Interviewer: The target is bacterial ribosomal RNA small subunit methyltransferase J: MDYYKPDIAVFCEAEQRQSEAAELALSLGLPFTVTAGGYAMLLVLTPERLELRQSGPGAPGGIAVDFASGLLRFRRLYGGGRKQPLAKAIGLKHNLCPTILDATAGLGRDSFILAALGCTVQMIERSKIIAALLQDGLDRAKQNPAINTITGRMTLVAENSIMLPPLPQQPDVIYLDPMYPHRTKSALVKKEMRLLRAVVGDDTDAPSLLEWALSQQKERVVVKRPKGAPDIDGPPPTFVIKSKNSRFDVYK

The starting minibinder is: DRREIRRLIRELRRLLRVLPILLRIAERIRRSPRHDEDKVRRLIEMIENIIEHIEEVLRKIARAARS

This is the structural model for those sequences.
């Protein structure tokens, strides 16, 4: 039996949240530490939110899911609306939002945009650590009237499985954004992906994930890829929609 | 030195605050008719790690008090 265990512990910065942090550590199978030292990474419960941080002097700010962030607000308001490549890839129609399964939700950013467009989105995230970050962001968004209608269309299922079972309800679209070691122009995205990769380990087997998705009853599978990535082994995409920084391989 | 001892006493206070929390979680799990044995094992390990950390801090305080 071979599986990845990151060097990470739960740390709590909020005196009133110590019991919550201990429960989190227990549920995730992680050590609970009272000091910031001794681990490569920390899952930190602050008074405001859950954060993933790299340890050490001069470490950059941590990662948190914040659906009210300026970046996501900008993307929602100025990202092209129903004409953006993501909307075209999922087959968004004027009067009809497809139901979406985001089987690799990560930090939920693409799922949030899809929900902002009106889609109902079910999310699966295999990493319990990343799922905890995502759930914390969803919980905080419930209290924010500016976005809680959007996040109310999003449902997270924290499944830690390489082989997903047959779905109880068949989505119109299965959306995949496999974590992929690839050349990227953005230094910010590269740093974030390094931290996330340190939590998850090696890449998900993208061909197996695509094969699983294609075996489900659905109208299409959409795979987000870096712009220059090679095709995933298996059948060729039915068509491709390109954007500035990425592409969407669509399988019908 | 005095700054080091103050730092160590603050660390000890944090450890001592966490230990009752873990013990309350342990009591809750013990009362459950069905419990995850891996979860129980991890909780015992967490408690043991806190106790070991307390011992380490006490040894450091003793060393600092000699100088």
């Amino acid at each position: 039996m071979d599986y990845y265990k990151p060097d990470i512990a739960v740390f709590c910065e909020a005196e009133q949240r110590q019991s919550e942090a201990a429960e989190l550590a227990l549920s995730l199978g992680l050590p609970f530490t009272v000091t910031a030292g001794g681990y490569a990474m920390l899952l930190v419960l602050t008074p405001e939110r859950l954060e993933l941080r790299q340890s050490g002097p001069g470490a950059p700010g941590g990662i948190a899911v914040d659906f009210a962030s300026g970046l996501l607000r900008f993307r929602r308001l100025y990202g092209g609306g129903r004409k953006q490549p993501l909307a075209k890839a999922i087959g968004l129609k004027h009067n009809l939002c497809p139901t979406i399964l985001d089987a690799t939700a990560g930090l939920g950013r693409d799922s949030f945009i899809l929900a902002a467009l009106g889609c109902t989105v079910q999310m699966i995230e295999r990493s319990k650590i990343i799922a905890a970050l995502l759930q914390d962001g969803l919980d905080r968004a419930k209290q924010n009237p500016a976005i809680n209608t959007i996040t109310g269309r999003m449902t997270l299922v924290a499944e830690n499985s390489i082989m997903l079972p047959p779905l109880p309800q068949q989505p119109d679209v299965i959306y995949l954004d496999p974590m992929y070691p690839h050349r990227t122009k953005s230094a910010l995205v590269k740093k974030e992906m390094r931290l996330l990769r340190a939590v998850v380990g090696d890449d998900t087997d993208a061909p197996s994930l695509l094969e699983w998705a294609l075996s489900q009853q659905k109208e299409r599978v959409v795979v987000k890829r870096p712009k220059g990535a090679p095709d995933i082994d298996g059948p060729p995409p039915t068509f491709v929609i390109k954007s500035k920084n990425s592409r969407f391989d669509v399988y019908k | 030195d005095r700054r080091e001892i103050r730092r160590l006493i603050r660390e000890l206070r944090r450890l001592l605050r966490v230990l009752p929390i873990l013990l309350r979680i342990a009591e809750r799990i013990r009362r459950s008719p069905r419990h995850d044995e891996d979860k129980v094992r991890r909780l015992i390990e967490m408690i043991e790690n806190i106790i070991e950390h307390i011992e380490e801090v006490l040894r450091k305080i003793a060393r600092a008090a000699r100088s």

Designer: Every structure and binding outcome here is computed rather than measured.

Interviewer: Would changing the binder's Ile21 to His and Lys39 to Met be a step backward?

Designer: Yes, predicted binding worsens. Ile21 rests against the target's Gln18 and Ser19, and Lys39 against its Leu26. The variant has no reliable placement, so neither substitution can be singled out. The starting design remains the template.

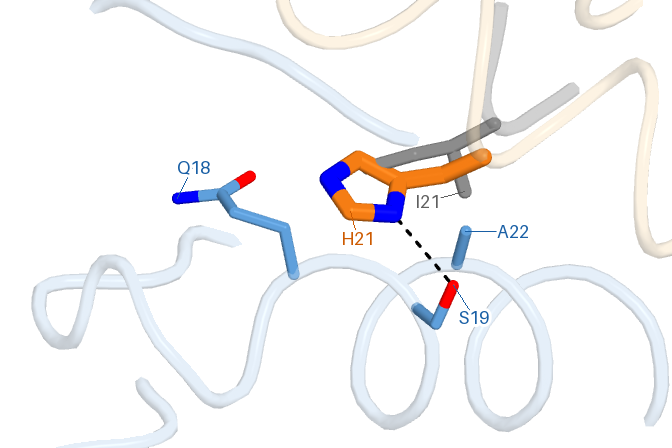
Ile21 to His near target Gln18, Ser19 and Ala22, with the old side chain gray, the new one orange and target residues blue. Each close-up shows one of several predicted models, with close polar atoms joined by dashes; the discussion ignores those that don't recur across predictions.

Interviewer: Would swapping the template for a design with Ile25 to Lys and Ile50 to Trp improve our hit?

Designer: No, a large predicted setback. Ile25 lies against the target's Glu23, while Ile50 grazes its Phe32 and Val34. Lysine could in principle pair with that glutamate, but no dependable complex emerges. Burying a charge or fitting a bulky ring may be the difficulty.

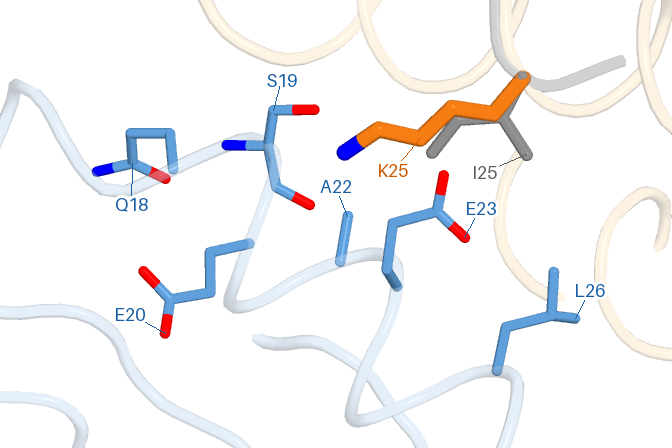
Ile25 to Lys, overlaid on the template's pose, near target Ala22, Glu23 and Leu26.

Interviewer: Do Ile25 to His and Arg28 to His give the target a stronger partner?

Designer: No, a weaker one is predicted. Both original residues meet the target's Glu23, Ile25 through packing and Arg28 through a salt bridge. Histidine is more polar than isoleucine and usually lacks arginine's charge, though the pose is too uncertain to show which matters.

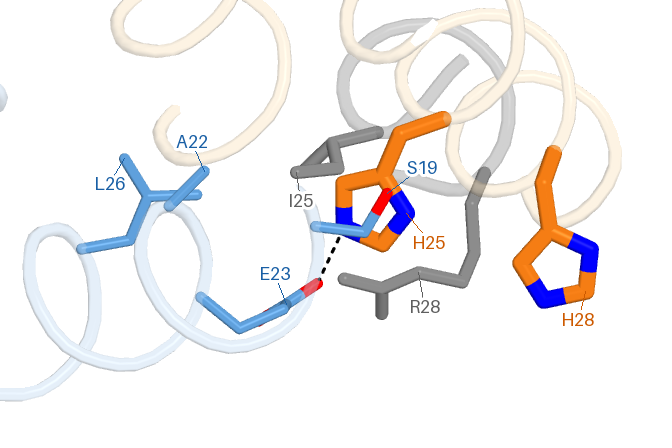
Ile25 to His and Arg28 to His near target Glu23 and Leu26.

Interviewer: With Arg42 to Asp and Leu43 to Phe, does the binder become less sticky?

Designer: Yes, far less sticky in the prediction. Arg42 sits against the target's Gly29, and Leu43 brushes its Leu26. One substitution reverses a charge and the other adds bulk, but without a trustworthy pose I cannot separate them.

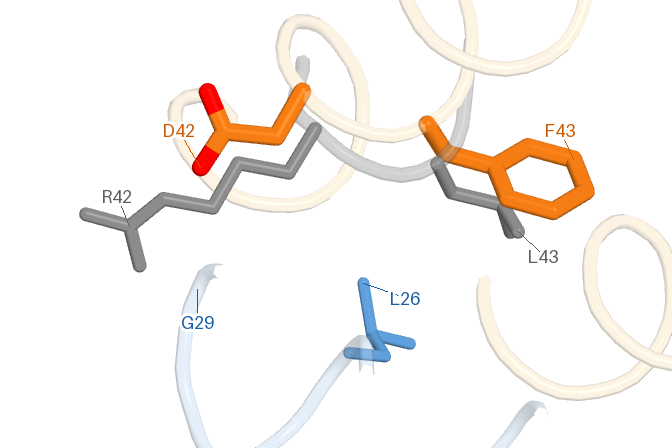
Arg42 to Asp and Leu43 to Phe near target Leu26 and Gly29.

Interviewer: Should Val18 to Trp with Leu43 to Met be considered a gain-of-binding design?

Designer: No, predicted binding is about neutral. Tryptophan keeps valine's contacts with the target's Phe32 and Val34 and reaches its Cys12 and Gln18. Met43 settles more fully against target Leu26, while the binder's Glu11 leaves target Thr35. The extra contact brings no clear benefit, so the template stays.

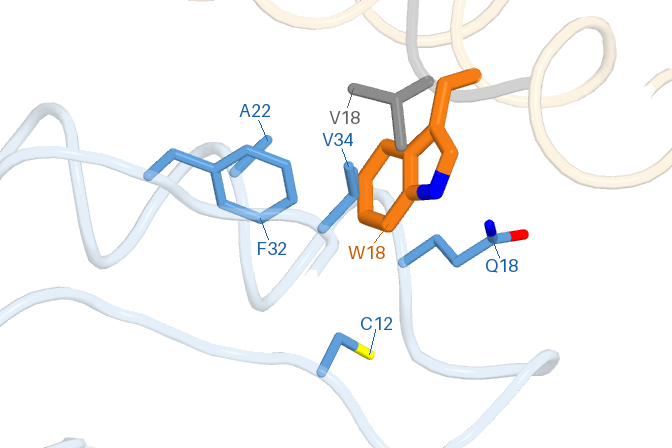
Val18 to Trp among target Cys12, Gln18, Phe32 and Val34.

Interviewer: Would Arg14 to Lys with His53 to Phe be a step backward?

Designer: Yes, predicted binding worsens sharply, with no settled pose. Arg14 hydrogen-bonds to the backbone of target Val34, and His53 skims Val34 and Thr35. Lysine keeps the charge but has less reach, and phenylalanine's ring offers no hydrogen-bonding groups. Either could matter.

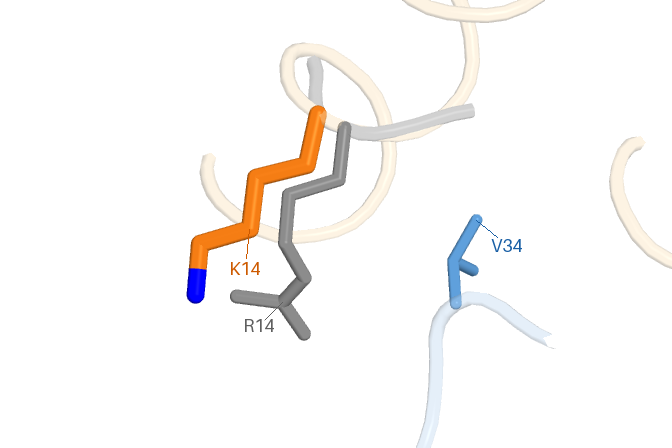
Arg14 to Lys, overlaid on the template's pose, beside target Val34.

Interviewer: Would moving to Ile25 to Thr and Leu43 to Ile improve our hit?

Designer: No, a large predicted setback, and the binder's placement is unclear. In the template, these positions face the target's Glu23 and Leu26, respectively. Three unfavorable designs now put a more polar residue at position 25, suggesting it prefers a hydrophobic one, though each carries another substitution.

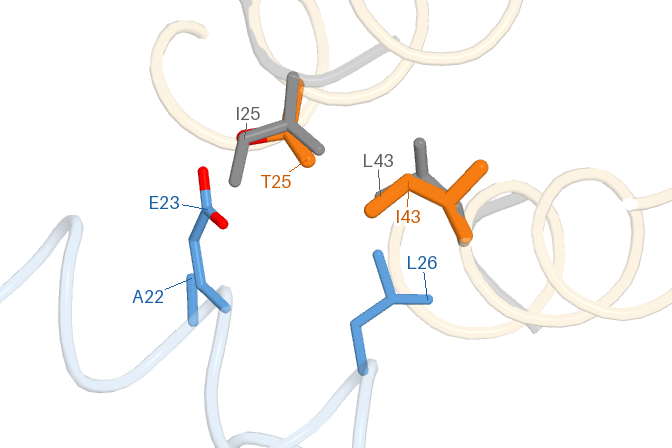
Ile25 to Thr and Leu43 to Ile near target Ala22, Glu23 and Leu26.

Interviewer: Do Arg30 to Ile and His53 to Glu give the target a stronger partner?

Designer: Yes, a stronger partner is predicted, and both substitutions enter the template. Position 30 makes no lasting target contact either way. Where histidine only skimmed the surface, Glu53 hydrogen-bonds to the target's Thr33 and Thr35 and to the backbone of Val34 and Thr35. A carboxylate suits hydroxyls and backbone amides, making this the likelier explanation. The binder's Asn49 also gains a hydrogen bond to the backbone of target Phe32.

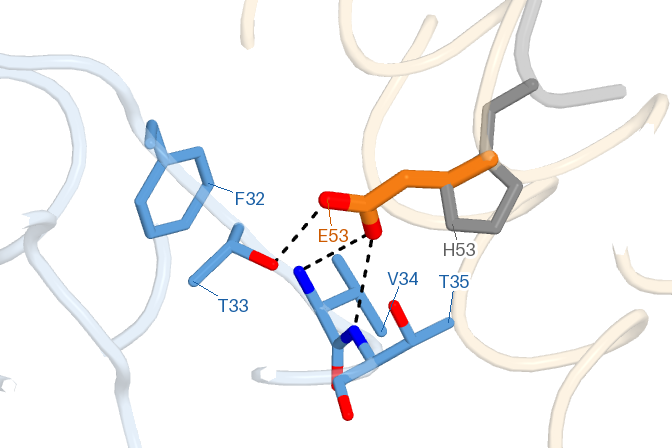
His53 to Glu beside target Phe32, Thr33, Val34 and Thr35.

Interviewer: With Leu15 to Phe and Glu53 to Asp, does the binder become less sticky?

Designer: Yes, it is predicted to be much less sticky. Phe15 keeps leucine's contact with target Val34 and adds Thr35, but Asp53 holds none of glutamate's contacts, and Asn49 loses its backbone bond. Aspartate has the same charge and is one carbon shorter, so reach probably matters.

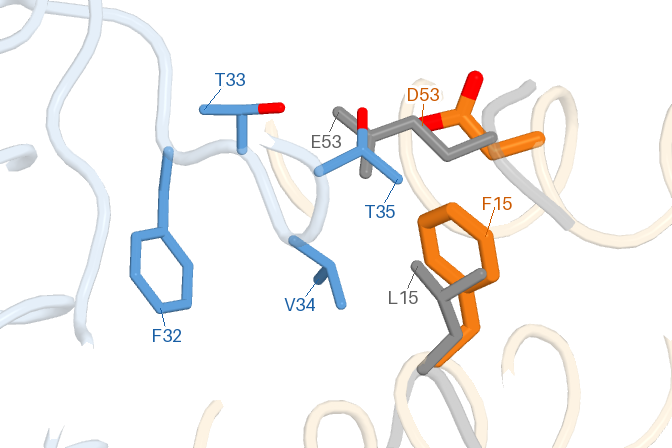
Glu53 to Asp and Leu15 to Phe near target Thr33, Val34 and Thr35.

Interviewer: Should Glu45 to Arg with Glu52 to Arg count as a gain-of-binding design?

Designer: Yes, it gains predicted binding and becomes the template. Neither position touches the target steadily, before or after, although the binder's Met46 now reaches target Ala25. The shift toward positive charge might help, but the contacts do not really explain the result.

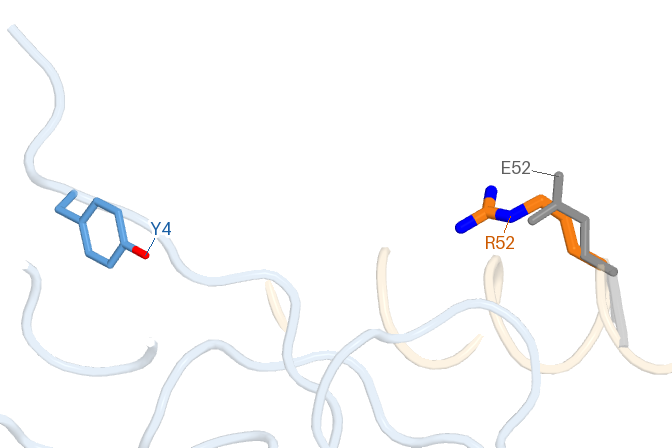
Glu52 to Arg with target Tyr4.

Interviewer: Would Ile21 to His with Glu53 to Asn be a step backward?

Designer: Yes, a large one in the prediction. His21 still meets the target's Gln18 and Ser19, whereas Asn53 loses glutamate's whole network along target Thr33 to Thr35. Like aspartate, asparagine may be too short, although histidine could share the blame.

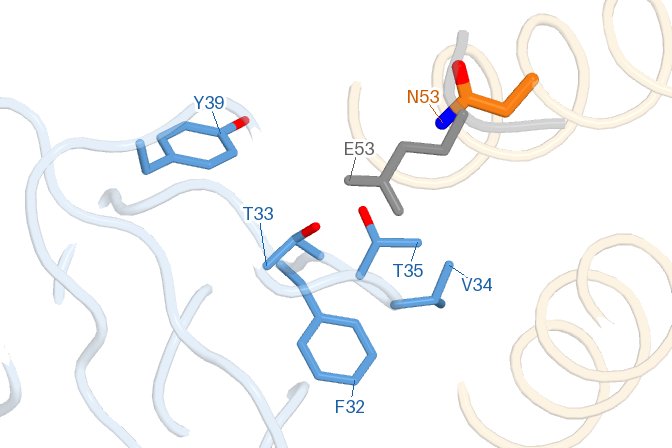
Glu53 to Asn near target Thr33, Val34 and Thr35.

Interviewer: Would adopting Ile21 to Tyr and Leu22 to Arg improve our hit?

Designer: No, a severe predicted setback, with no credible docking. Tyrosine puts a large ring where isoleucine meets the target's Gln18 and Ser19. Arginine puts a charge where leucine lightly contacts the target's hydrophobic Ala22 and Phe32. Either may be a poor fit.

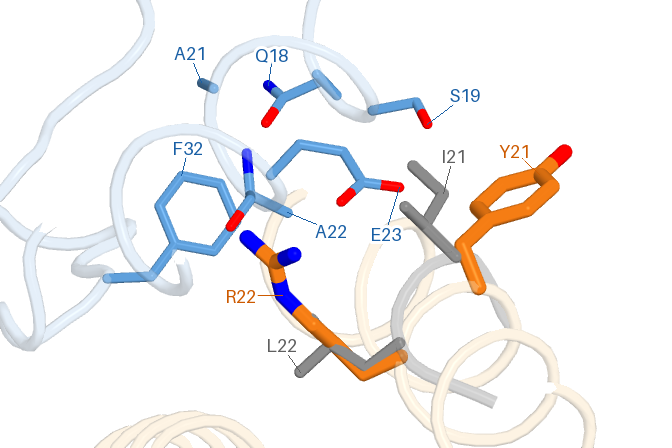
Ile21 to Tyr and Leu22 to Arg, overlaid on the template's pose, near target Gln18, Ser19, Ala22 and Phe32.

Interviewer: Do Leu15 to Tyr and Arg42 to Lys give the target a stronger partner?

Designer: No, a much weaker one is expected. Arg42 grazes the target's Leu26 and Gly29, while Lys42 lands near its Lys128, where like charges may repel. Tyr15 still contacts target Val34, but the binder's Val18 loses that contact, and Glu53 lets go of target Thr33. The ring may be crowding its neighbors.

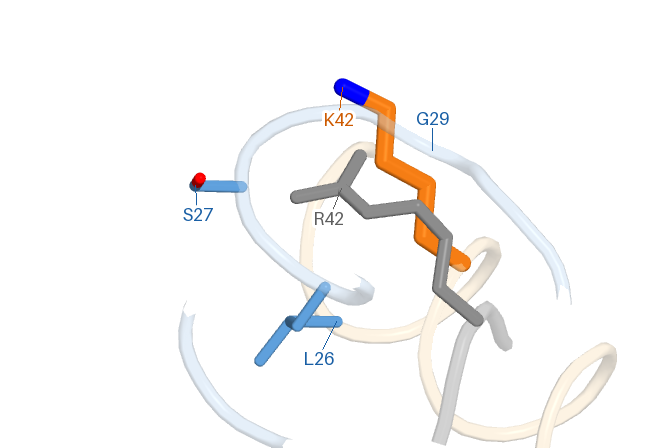
Arg42 to Lys near target Leu26, Ser27 and Gly29.

Interviewer: With Leu15 to Gly and Ile25 to Met, does the binder become less sticky?

Designer: No, it is predicted to become stickier, and both substitutions join the template. Met25 keeps isoleucine's contacts with the target's Ala22 and Glu23 and extends to Leu26, as suits a longer, flexible hydrophobic chain. Gly15 gives up most of leucine's contact with target Val34, and Glu53 loses a hydrogen bond to target Thr35. Better packing at position 25 or more room at 15 could account for the gain.

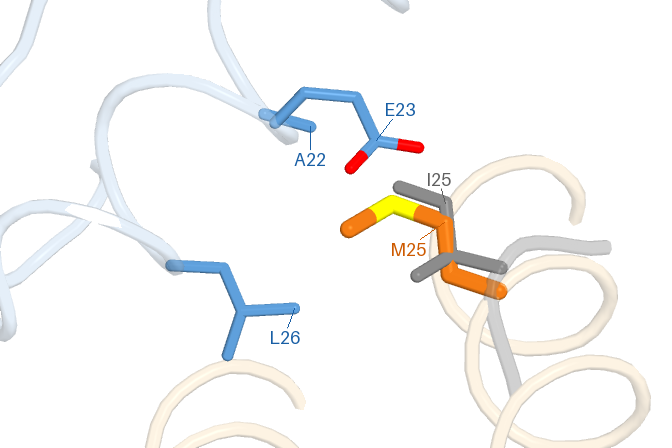
Ile25 to Met against target Ala22, Glu23 and Leu26.

Interviewer: Is Arg28 to His with Leu43 to Val a gain-of-binding design?

Designer: No, predicted binding is roughly neutral, so the template stays. His28 loses the salt bridge to target Glu23, while Val43 sits closer against target Leu26 than leucine does. The bridge seems dispensable here, unless that packing compensates. This also points toward position 25 in the earlier double-histidine design.

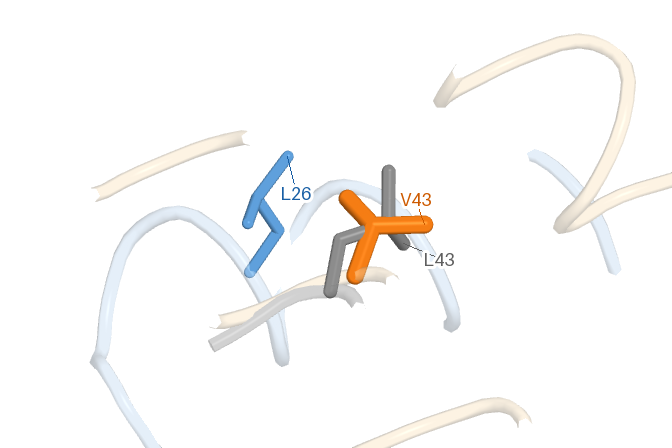
Leu43 to Val beside target Leu26.

Interviewer: Would Asp38 to Glu with Val57 to Leu be a step backward?

Designer: No, the prediction is more like standing still, and neither is kept. Position 38 has no stable target contact in either form. The longer Leu57 turns a glancing contact with target Thr35 into packing, but Glu53 loses its bond to that residue's backbone, perhaps an even trade.

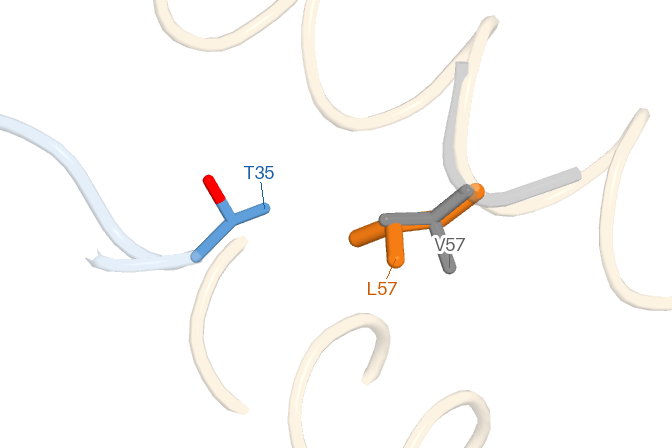
Val57 to Leu beside target Thr35.

Interviewer: Would switching to Arg14 to Gln and Ile50 to Arg improve our hit?

Designer: No, a major predicted setback. Gln14 gives up arginine's packing against target Phe11 and its hydrogen bond to the Val34 backbone. Arg50 makes more contact than isoleucine, bonding to the backbone of target Phe32, but Asn49 and Glu53 each lose a backbone bond. The newcomer may displace better interactions.

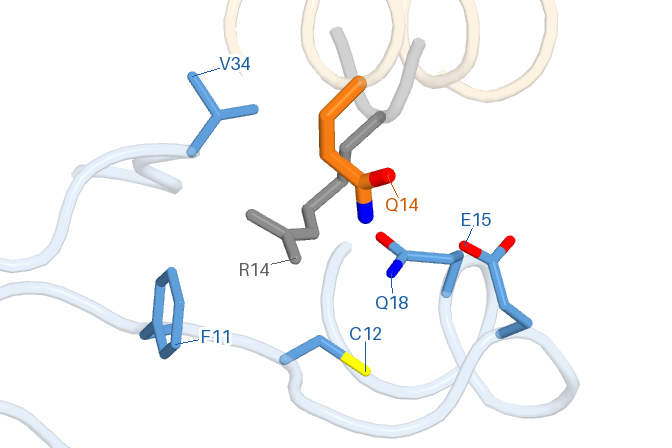
Arg14 to Gln near target Phe11, Gln18 and Val34.

Interviewer: Do Asp1 to Asn and Asp38 to Glu give the target a stronger partner?

Designer: No, an equivalent one is predicted, and the template is unchanged. Neither position engages the target steadily with either residue. The binder's Arg42 gains contact with target Leu26 and Gly29 as its Lys39 leaves Leu26, apparently to little net effect.

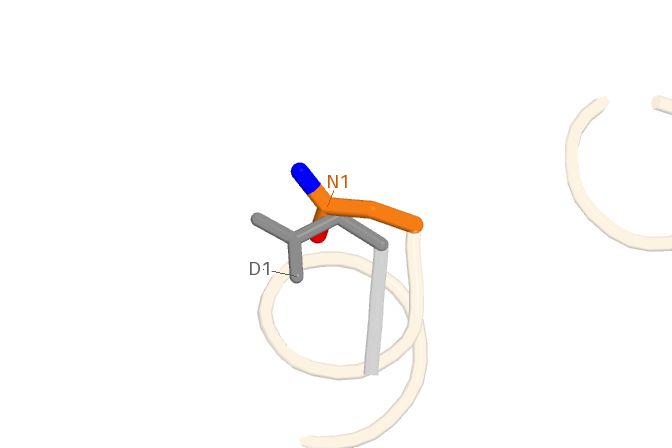
Asp1 to Asn, with no target residue near enough to show.

Interviewer: Which design is best overall?

Designer: The one carrying Leu15 to Gly, Ile25 to Met, Arg30 to Ile, Glu45 to Arg, Glu52 to Arg and His53 to Glu. It is predicted to bind far better than the start, with a confidently modelled interface.

Its sequence is: DRREIRRLIRELRRGLRVLPILLRMAERIIRSPRHDEDKVRRLIRMIENIIREIEEVLRKIARAARS

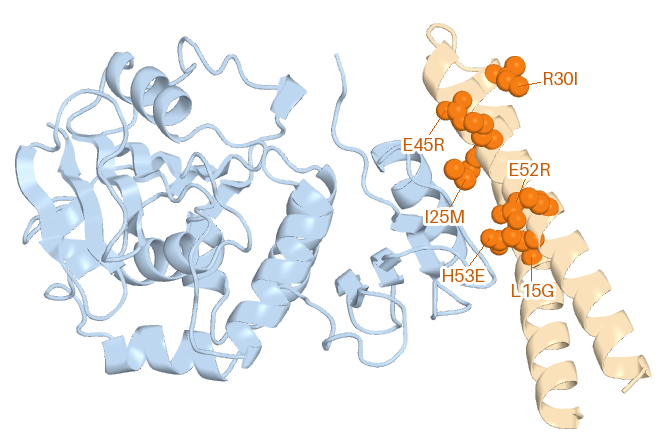
The whole final complex, with the target pale blue, the binder pale orange and side chains that differ from the start as orange spheres.

Interviewer: What does this target want from a binder?

Designer: The predictions favor hydrogen bonds along the target's Phe32 to Thr35 loop, supplied by the binder's Glu53, Arg14 and Asn49. Glutamate's reach at 53 looks especially important. They also favor hydrophobic packing, with binder Met25 and Met46 over target Ala22 and Leu26, Val18 against Phe32 and Val34, and Ile21 against Gln18 and Ser19. At the edges, binder Arg17 and Arg28 pair with target Glu15 and Glu23, though the second bridge may be optional.

The predictions argue against shortening Glu53, replacing Arg14 or Arg42, putting polar residues at 25, rings at 15 or 21, and tryptophan or arginine at 50. Because every substitution comes paired with another, these preferences remain inferences.